Designing a nanobody against the ribonuclease P protein component

How can a binder grip a site where oily side chains lie among lysines, arginines and a glutamate? It must cover the nonpolar surface without stranding the charges around it. Here the site belongs to the ribonuclease P protein component of an Omnitrophica bacterium. All structures and binding effects below are computed, not measured, and may be mistaken.

Target: MQFKKGRAVSIRSRKEIEKIIQESKKYRTNNFLVSVRRNNSEEMRYAIVIPKKKIKKAVPRSRLRRLLREALFTRSLKLKGNDILCLVIRPLDVKGLDFQDVYRELNVVLDKIGNSN

Starting nanobody: QVQLVESGGGSVQAGGSLRLSCAASGNTDLLRIMGWFRQAPGKEREGVAALDLLFDSTYYADSVKGRFTVSLDNAKNTVYLQMNSLKPEDTALYYCAALELGGSSGPFDPDEYDYWGQGTQVTVSA

Numbering runs sequentially along each chain, not by an antibody scheme. Each trial mutates the reference, the best binder so far, which stays in place unless a variant beats it.

1. Binder R32, in CDR1, forms a salt bridge with target E18 but lies near target R14. S104, in CDR3, grazes target Q22. Imagine a version differing only by R32I/S104G: how would its affinity compare? Prediction: much lower. No reliable binding pose emerges. Removing the partner of E18 may contribute.

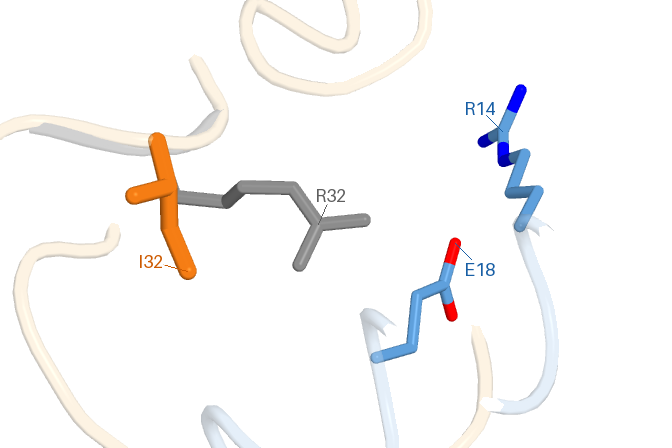
R32I overlaid on the reference pose near R14 and E18, with the old side chain gray, the new orange and target residues blue. Only one of the repeated predictions is pictured each time, with dashes for its possible hydrogen bonds; the discussion ignores those that don't recur across predictions.

2. In CDR2, L53 rests against target K53, and L54 against target V49 and L87. Up, down or flat: how does L53Q/L54D affect binding? Prediction: sharply down. The complex becomes uncertain, plausibly because aspartate is costly to bury against nonpolar residues.

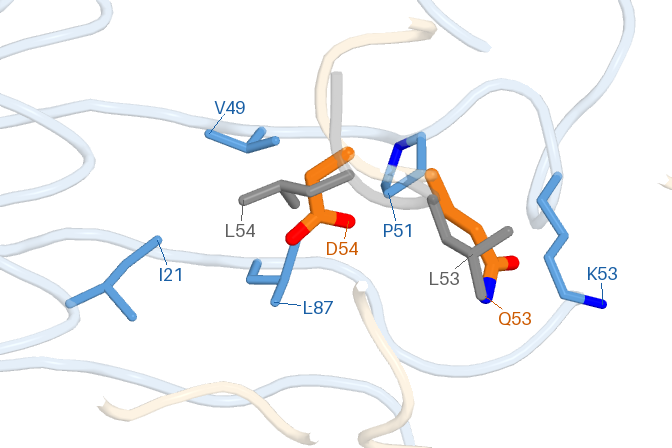
L53Q/L54D overlaid on the reference pose near target V49, K53 and L87.

3. D29, in CDR1, forms salt bridges with target R28 and R90 and a backbone hydrogen bond with target K54. G102, in CDR3, skims target I21 and Q22. Could D29F/G102N weaken the interaction? Prediction: yes, it likely does. F29 merely leans on R90, and N102 makes little contact. The lost charge pairing is the likelier cause.

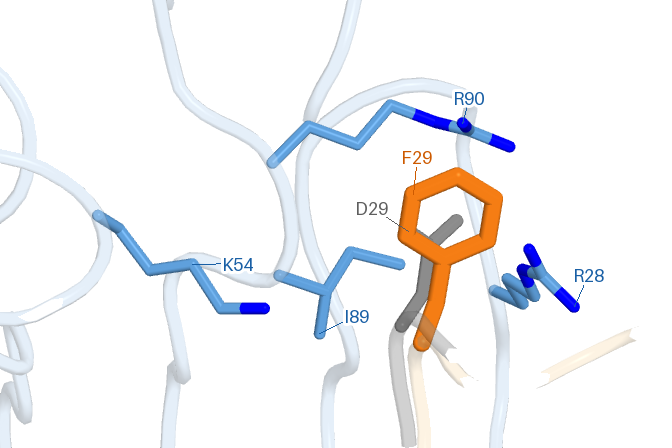
D29F near target R28, K54 and R90.

4. Binder N27 brushes target R28, L30 packs against target I89, and L101 covers target I21 and L87. How would affinity compare with N27D/L30E/L101F? Prediction: far lower, with no dependable pose. A charge beside I89 or a bulky ring beside L87 could be responsible.

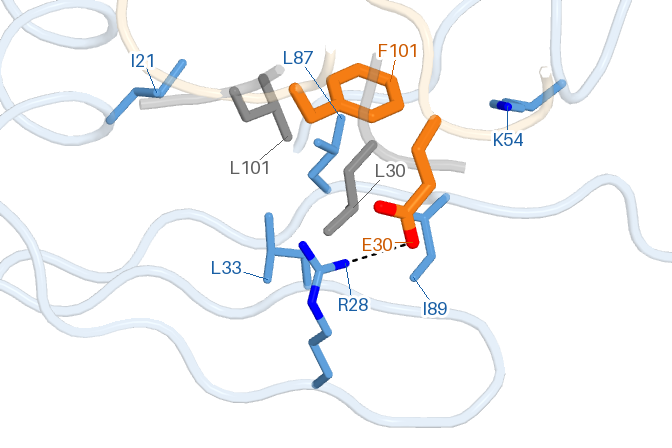
L30E and L101F near target I21, L87 and I89.

5. L30 touches target I89, while Y59, in CDR2, hydrogen-bonds to target R14. Does L30F/Y59V send binding up, down or nowhere? Prediction: down. F30 extends its reach to target R28 and L33, but V59 loses R14. The extra packing apparently cannot compensate, or is itself awkward.

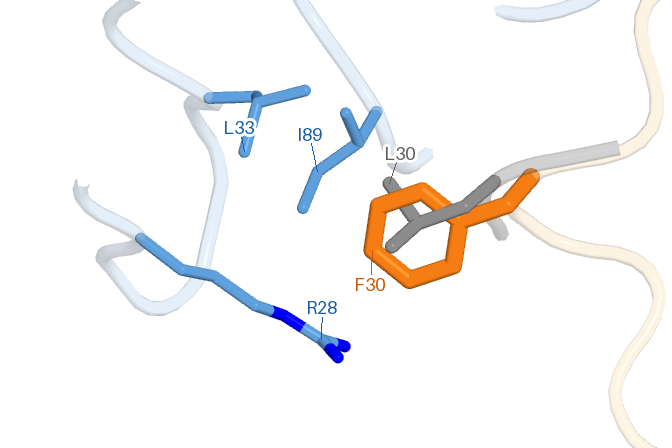
L30F near target R28, L33 and I89.

6. S57, in CDR2, hydrogen-bonds to target R14, and L101 lies against target I21 and L87. Could S57T/L101I loosen the complex? Prediction: unlikely; it should strengthen it, and this becomes the reference. T57 keeps the hydrogen bond, while I101 retains only L87. The contacts do not explain the gain, though beta-branched side chains may steady the loops.

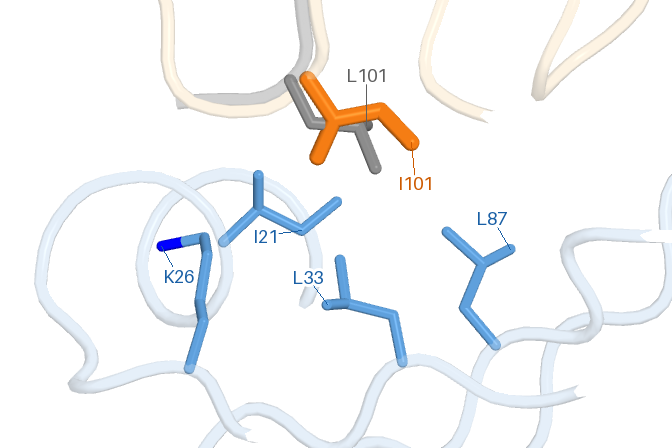
L101I near target I21, L33 and L87.

7. D52, in CDR2, pairs with target R14 despite lying near target E18. T57 also binds R14, and G102 grazes target I21 and K26. What happens to affinity with D52E/T57Y/G102V? Prediction: it falls steeply, and the binding mode is unresolved. Larger side chains may crowd R14.

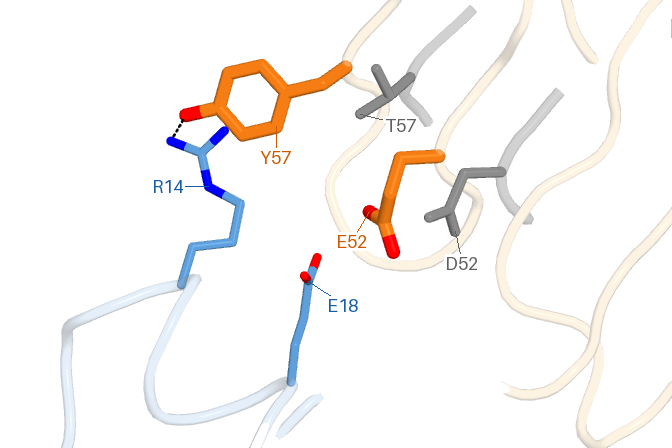
D52E and T57Y near target R14 and E18.

8. With D52 bridging to target R14 and L53 lying on target K53, is binding up, down or flat for D52G/L53V? Prediction: well down, without a credible pose. Glycine cannot form the salt bridge, and valine has less reach, so both may cost contact.

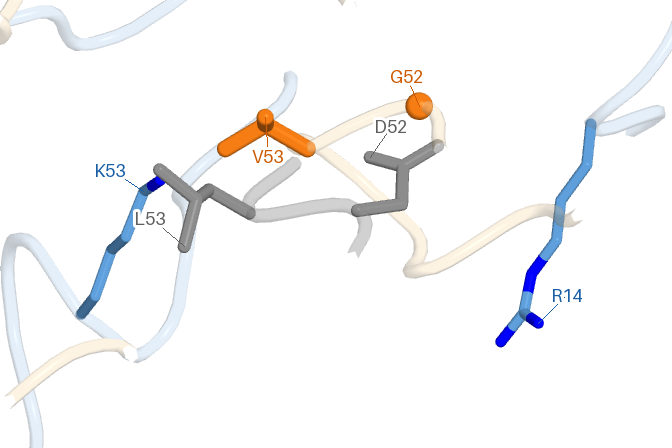
D52G/L53V near target R14 and K53.

9. In CDR3, I101 contacts target L87, and G103 just reaches target Q22. Might I101V/G103R weaken binding? Prediction: no, it should tighten, making this the new reference. V101 keeps L87, and R103 remains peripheral. Binder R32 gains packing against target E18, while binder L54 loses target V49. These shifts offer no clear explanation.

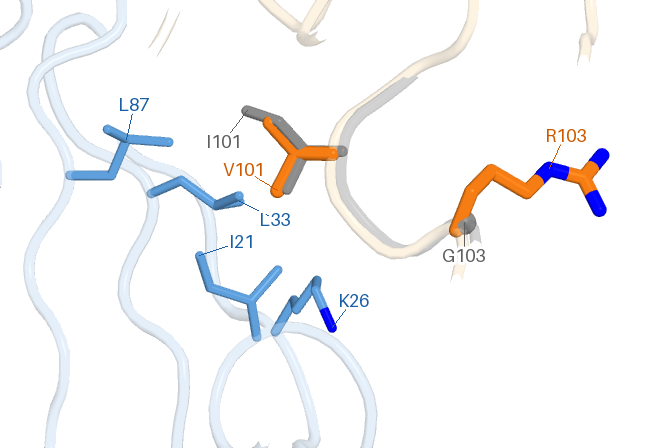
I101V/G103R with target I21, K26, L33 and L87.

10. Binder R32 and D52 form salt bridges with target E18 and R14, respectively. Picture a variant carrying R32W/D52N: how does its affinity compare? Prediction: lower. W32 spreads over target E18, I21 and Q22, and N52 hydrogen-bonds to E18. Giving up both salt bridges probably outweighs these gains.

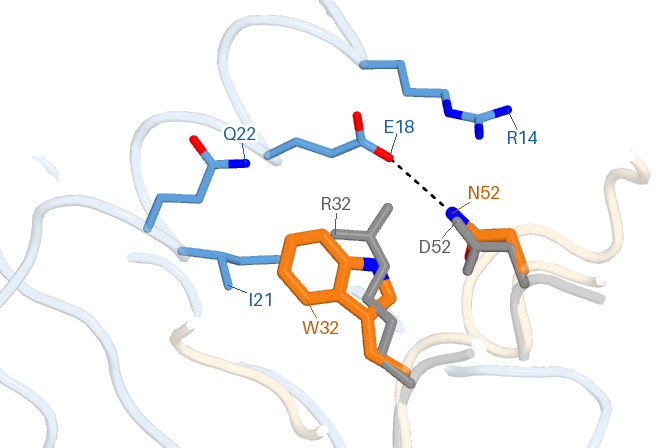
R32W/D52N near target R14, E18, I21 and Q22.

11. F55, in CDR2, lies across target R14 and E18, Y59 hydrogen-bonds to R14, and R103 skims target Q22. Up, down or flat for F55W/Y59F/R103W? Prediction: down. W55 reaches target I17 and V49 and hydrogen-bonds to E18, and W103 settles against Q22. However, both F59 and binder D52 lose their bonds to R14, which may matter more.

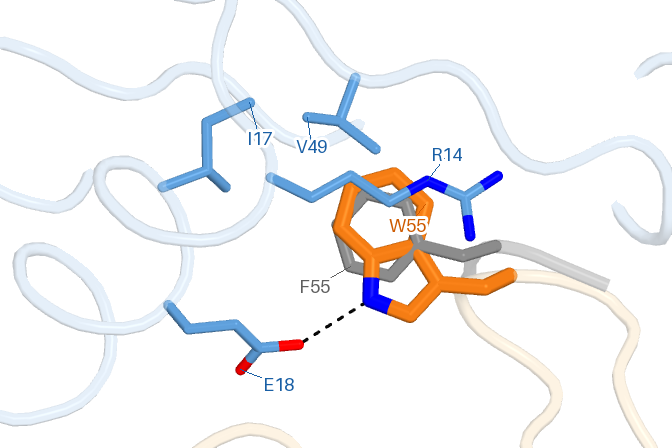
F55W near target R14, I17, E18 and V49.

12. D29 pairs with target R28 and R90, and L53 rests on target K53. Could D29S/L53I weaken the interaction? Prediction: yes, greatly. S29 hydrogen-bonds to R28 but cannot form salt bridges. I53 still touches K53, although binder framework residue N74 loses a hydrogen bond to that lysine. Both polar losses may count.

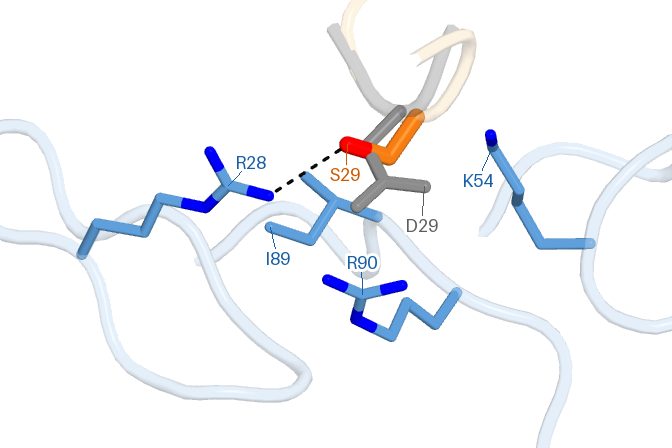
D29S near target R28, K54, I89 and R90.

13. Starting again from D52 on target R14 and L53 on target K53, how would D52Y/L53Y compare in affinity? Prediction: much lower, with no trustworthy pose. Two neighboring rings may not fit, and R14 loses its acidic partner.

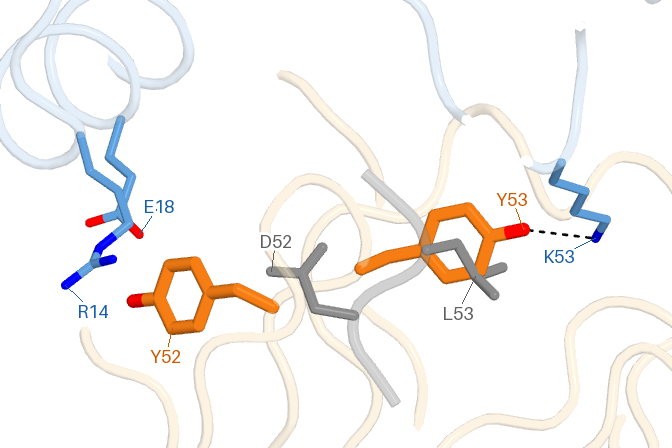
D52Y/L53Y near target R14, E18 and K53.

14. L53 meets target K53, F55 covers target R14 and E18, and S104 brushes target Q22. Which way does L53W/F55L/S104N move binding? Prediction: steeply down. W53 keeps K53 and N104 stays marginal. L55 touches R14 but leaves E18, and the salt bridge from binder D52 disappears, suggesting that CDR2 sits less well.

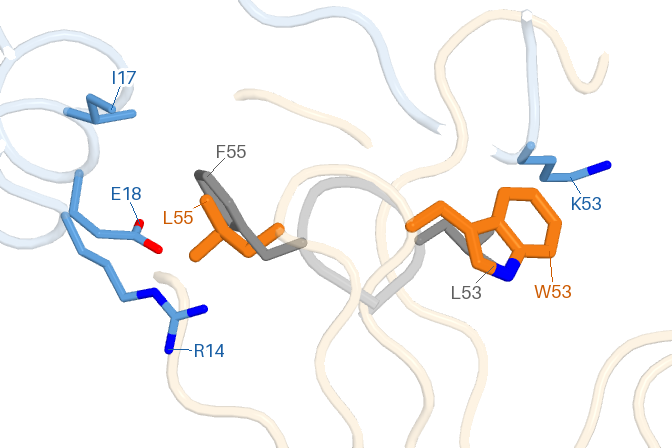
L53W and F55L near target R14, E18 and K53.

15. F55 packs against target R14 and E18, and its neighbor D56 against target K52. Could F55Y/D56E cost affinity? Prediction: yes, a great deal, and the pose becomes unreliable. Each mutation adds little bulk, so this loop may have little room to spare.

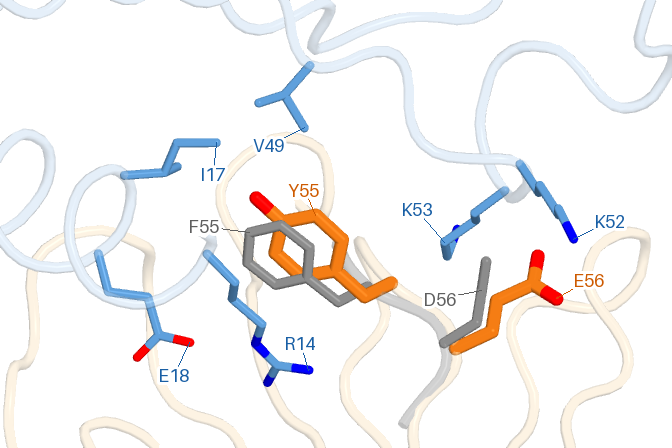
F55Y/D56E overlaid on the reference pose near target R14, E18 and K52.

16. R32 pairs with target E18, and Y59 bonds to target R14. Suppose the binder carries R32S/Y59V: how does affinity compare? Prediction: far lower. Neither replacement holds a lasting contact, probably because both are too short to reach the target helix.

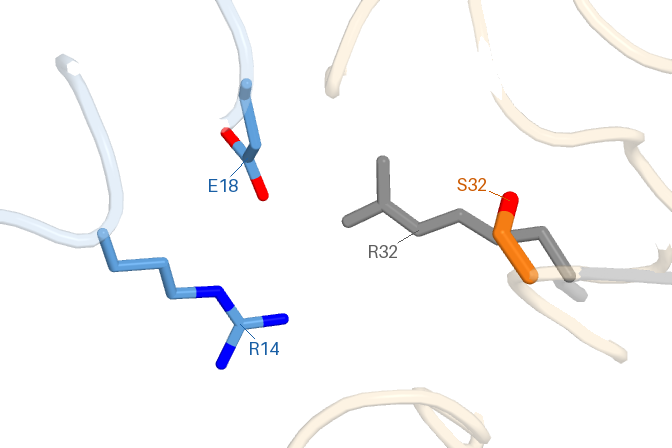
R32S near target R14 and E18.

17. L30 sits against target I89, while G102 and R103 lightly touch the target around Q22. Up, down or flat for L30G/G102S/R103Y? Prediction: strongly down, with no convincing pose. Glycine would leave I89 uncovered, though the CDR3 mutations may share responsibility.

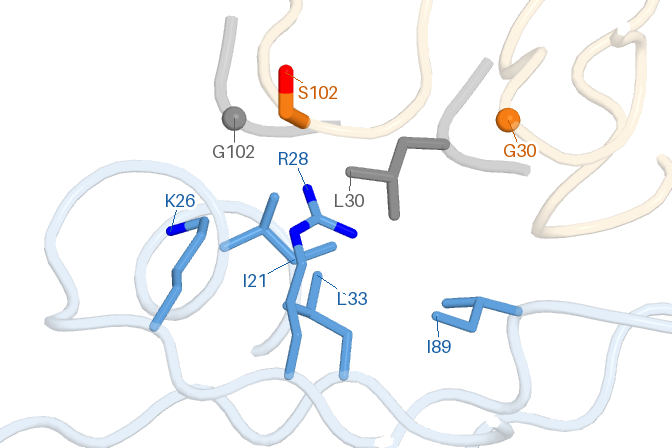
L30G and G102S near target I21, K26 and I89.

18. L31, in CDR1, has no stable target contact, R32 pairs with target E18 near R14, and S104 grazes target Q22. Could L31F/R32W/S104K weaken the interaction? Prediction: unlikely; it should strengthen it, and the variant becomes the reference. F31 stays out of contact, and W32 packs against target E18 and I21. K104 forms a salt bridge with E18 and a backbone hydrogen bond with Q22, though it too lies near R14. Unlike in trial 10, both target charges keep partners, which may let the tryptophan pay off.

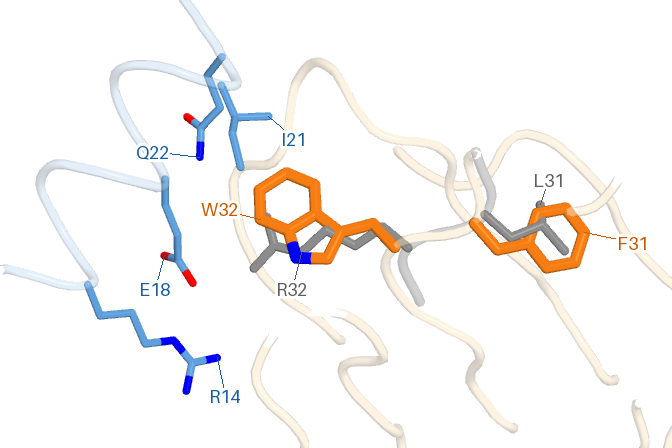
L31F and R32W with target R14, E18, I21 and Q22.

The best design overall comes from trial 18 and carries L31F/R32W/S57T/L101V/G103R/S104K. It is predicted to bind far better than the start, with a confidently modelled interface.

Final nanobody: QVQLVESGGGSVQAGGSLRLSCAASGNTDLFWIMGWFRQAPGKEREGVAALDLLFDTTYYADSVKGRFTVSLDNAKNTVYLQMNSLKPEDTALYYCAALEVGRKSGPFDPDEYDYWGQGTQVTVSA

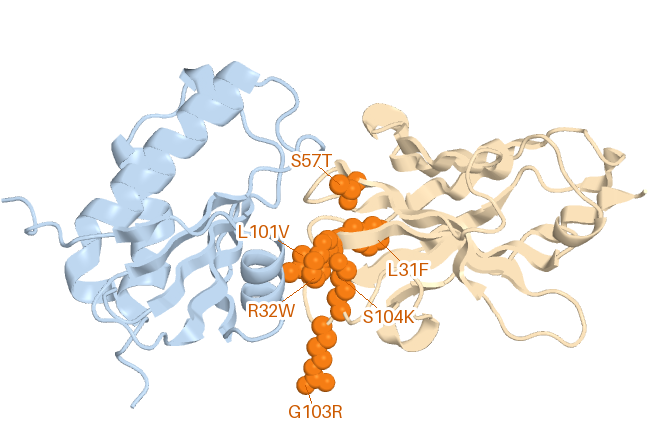
The final complex, with the target pale blue, the binder pale orange and side chains that differ from the start as orange spheres.

What does this target want? No mutation was tested alone, so individual preferences are inferences. The predictions favor partners for its charges: aspartate at binder position 29 for target R28 and R90, and aspartate at 52 with hydroxyls at 57 and 59 for target R14. Target E18 suits a cation, supplied from either 32 or 104. With lysine at 104, tryptophan at 32 can cover target I21.

They also favor modest aliphatic side chains on the nonpolar patch: leucine at 30 for target I89, leucine at 54 for target V49 and L87, and valine at 101 for target L33 and L87. Binder F55 lies along the target helix, while L53 and framework residues L72, N74 and N77 hold target K53.

The predictions disfavor placing acids against the nonpolar patch, reshaping binder positions 52 to 55, and adding aromatic bulk at the expense of the bonds to the target's arginines.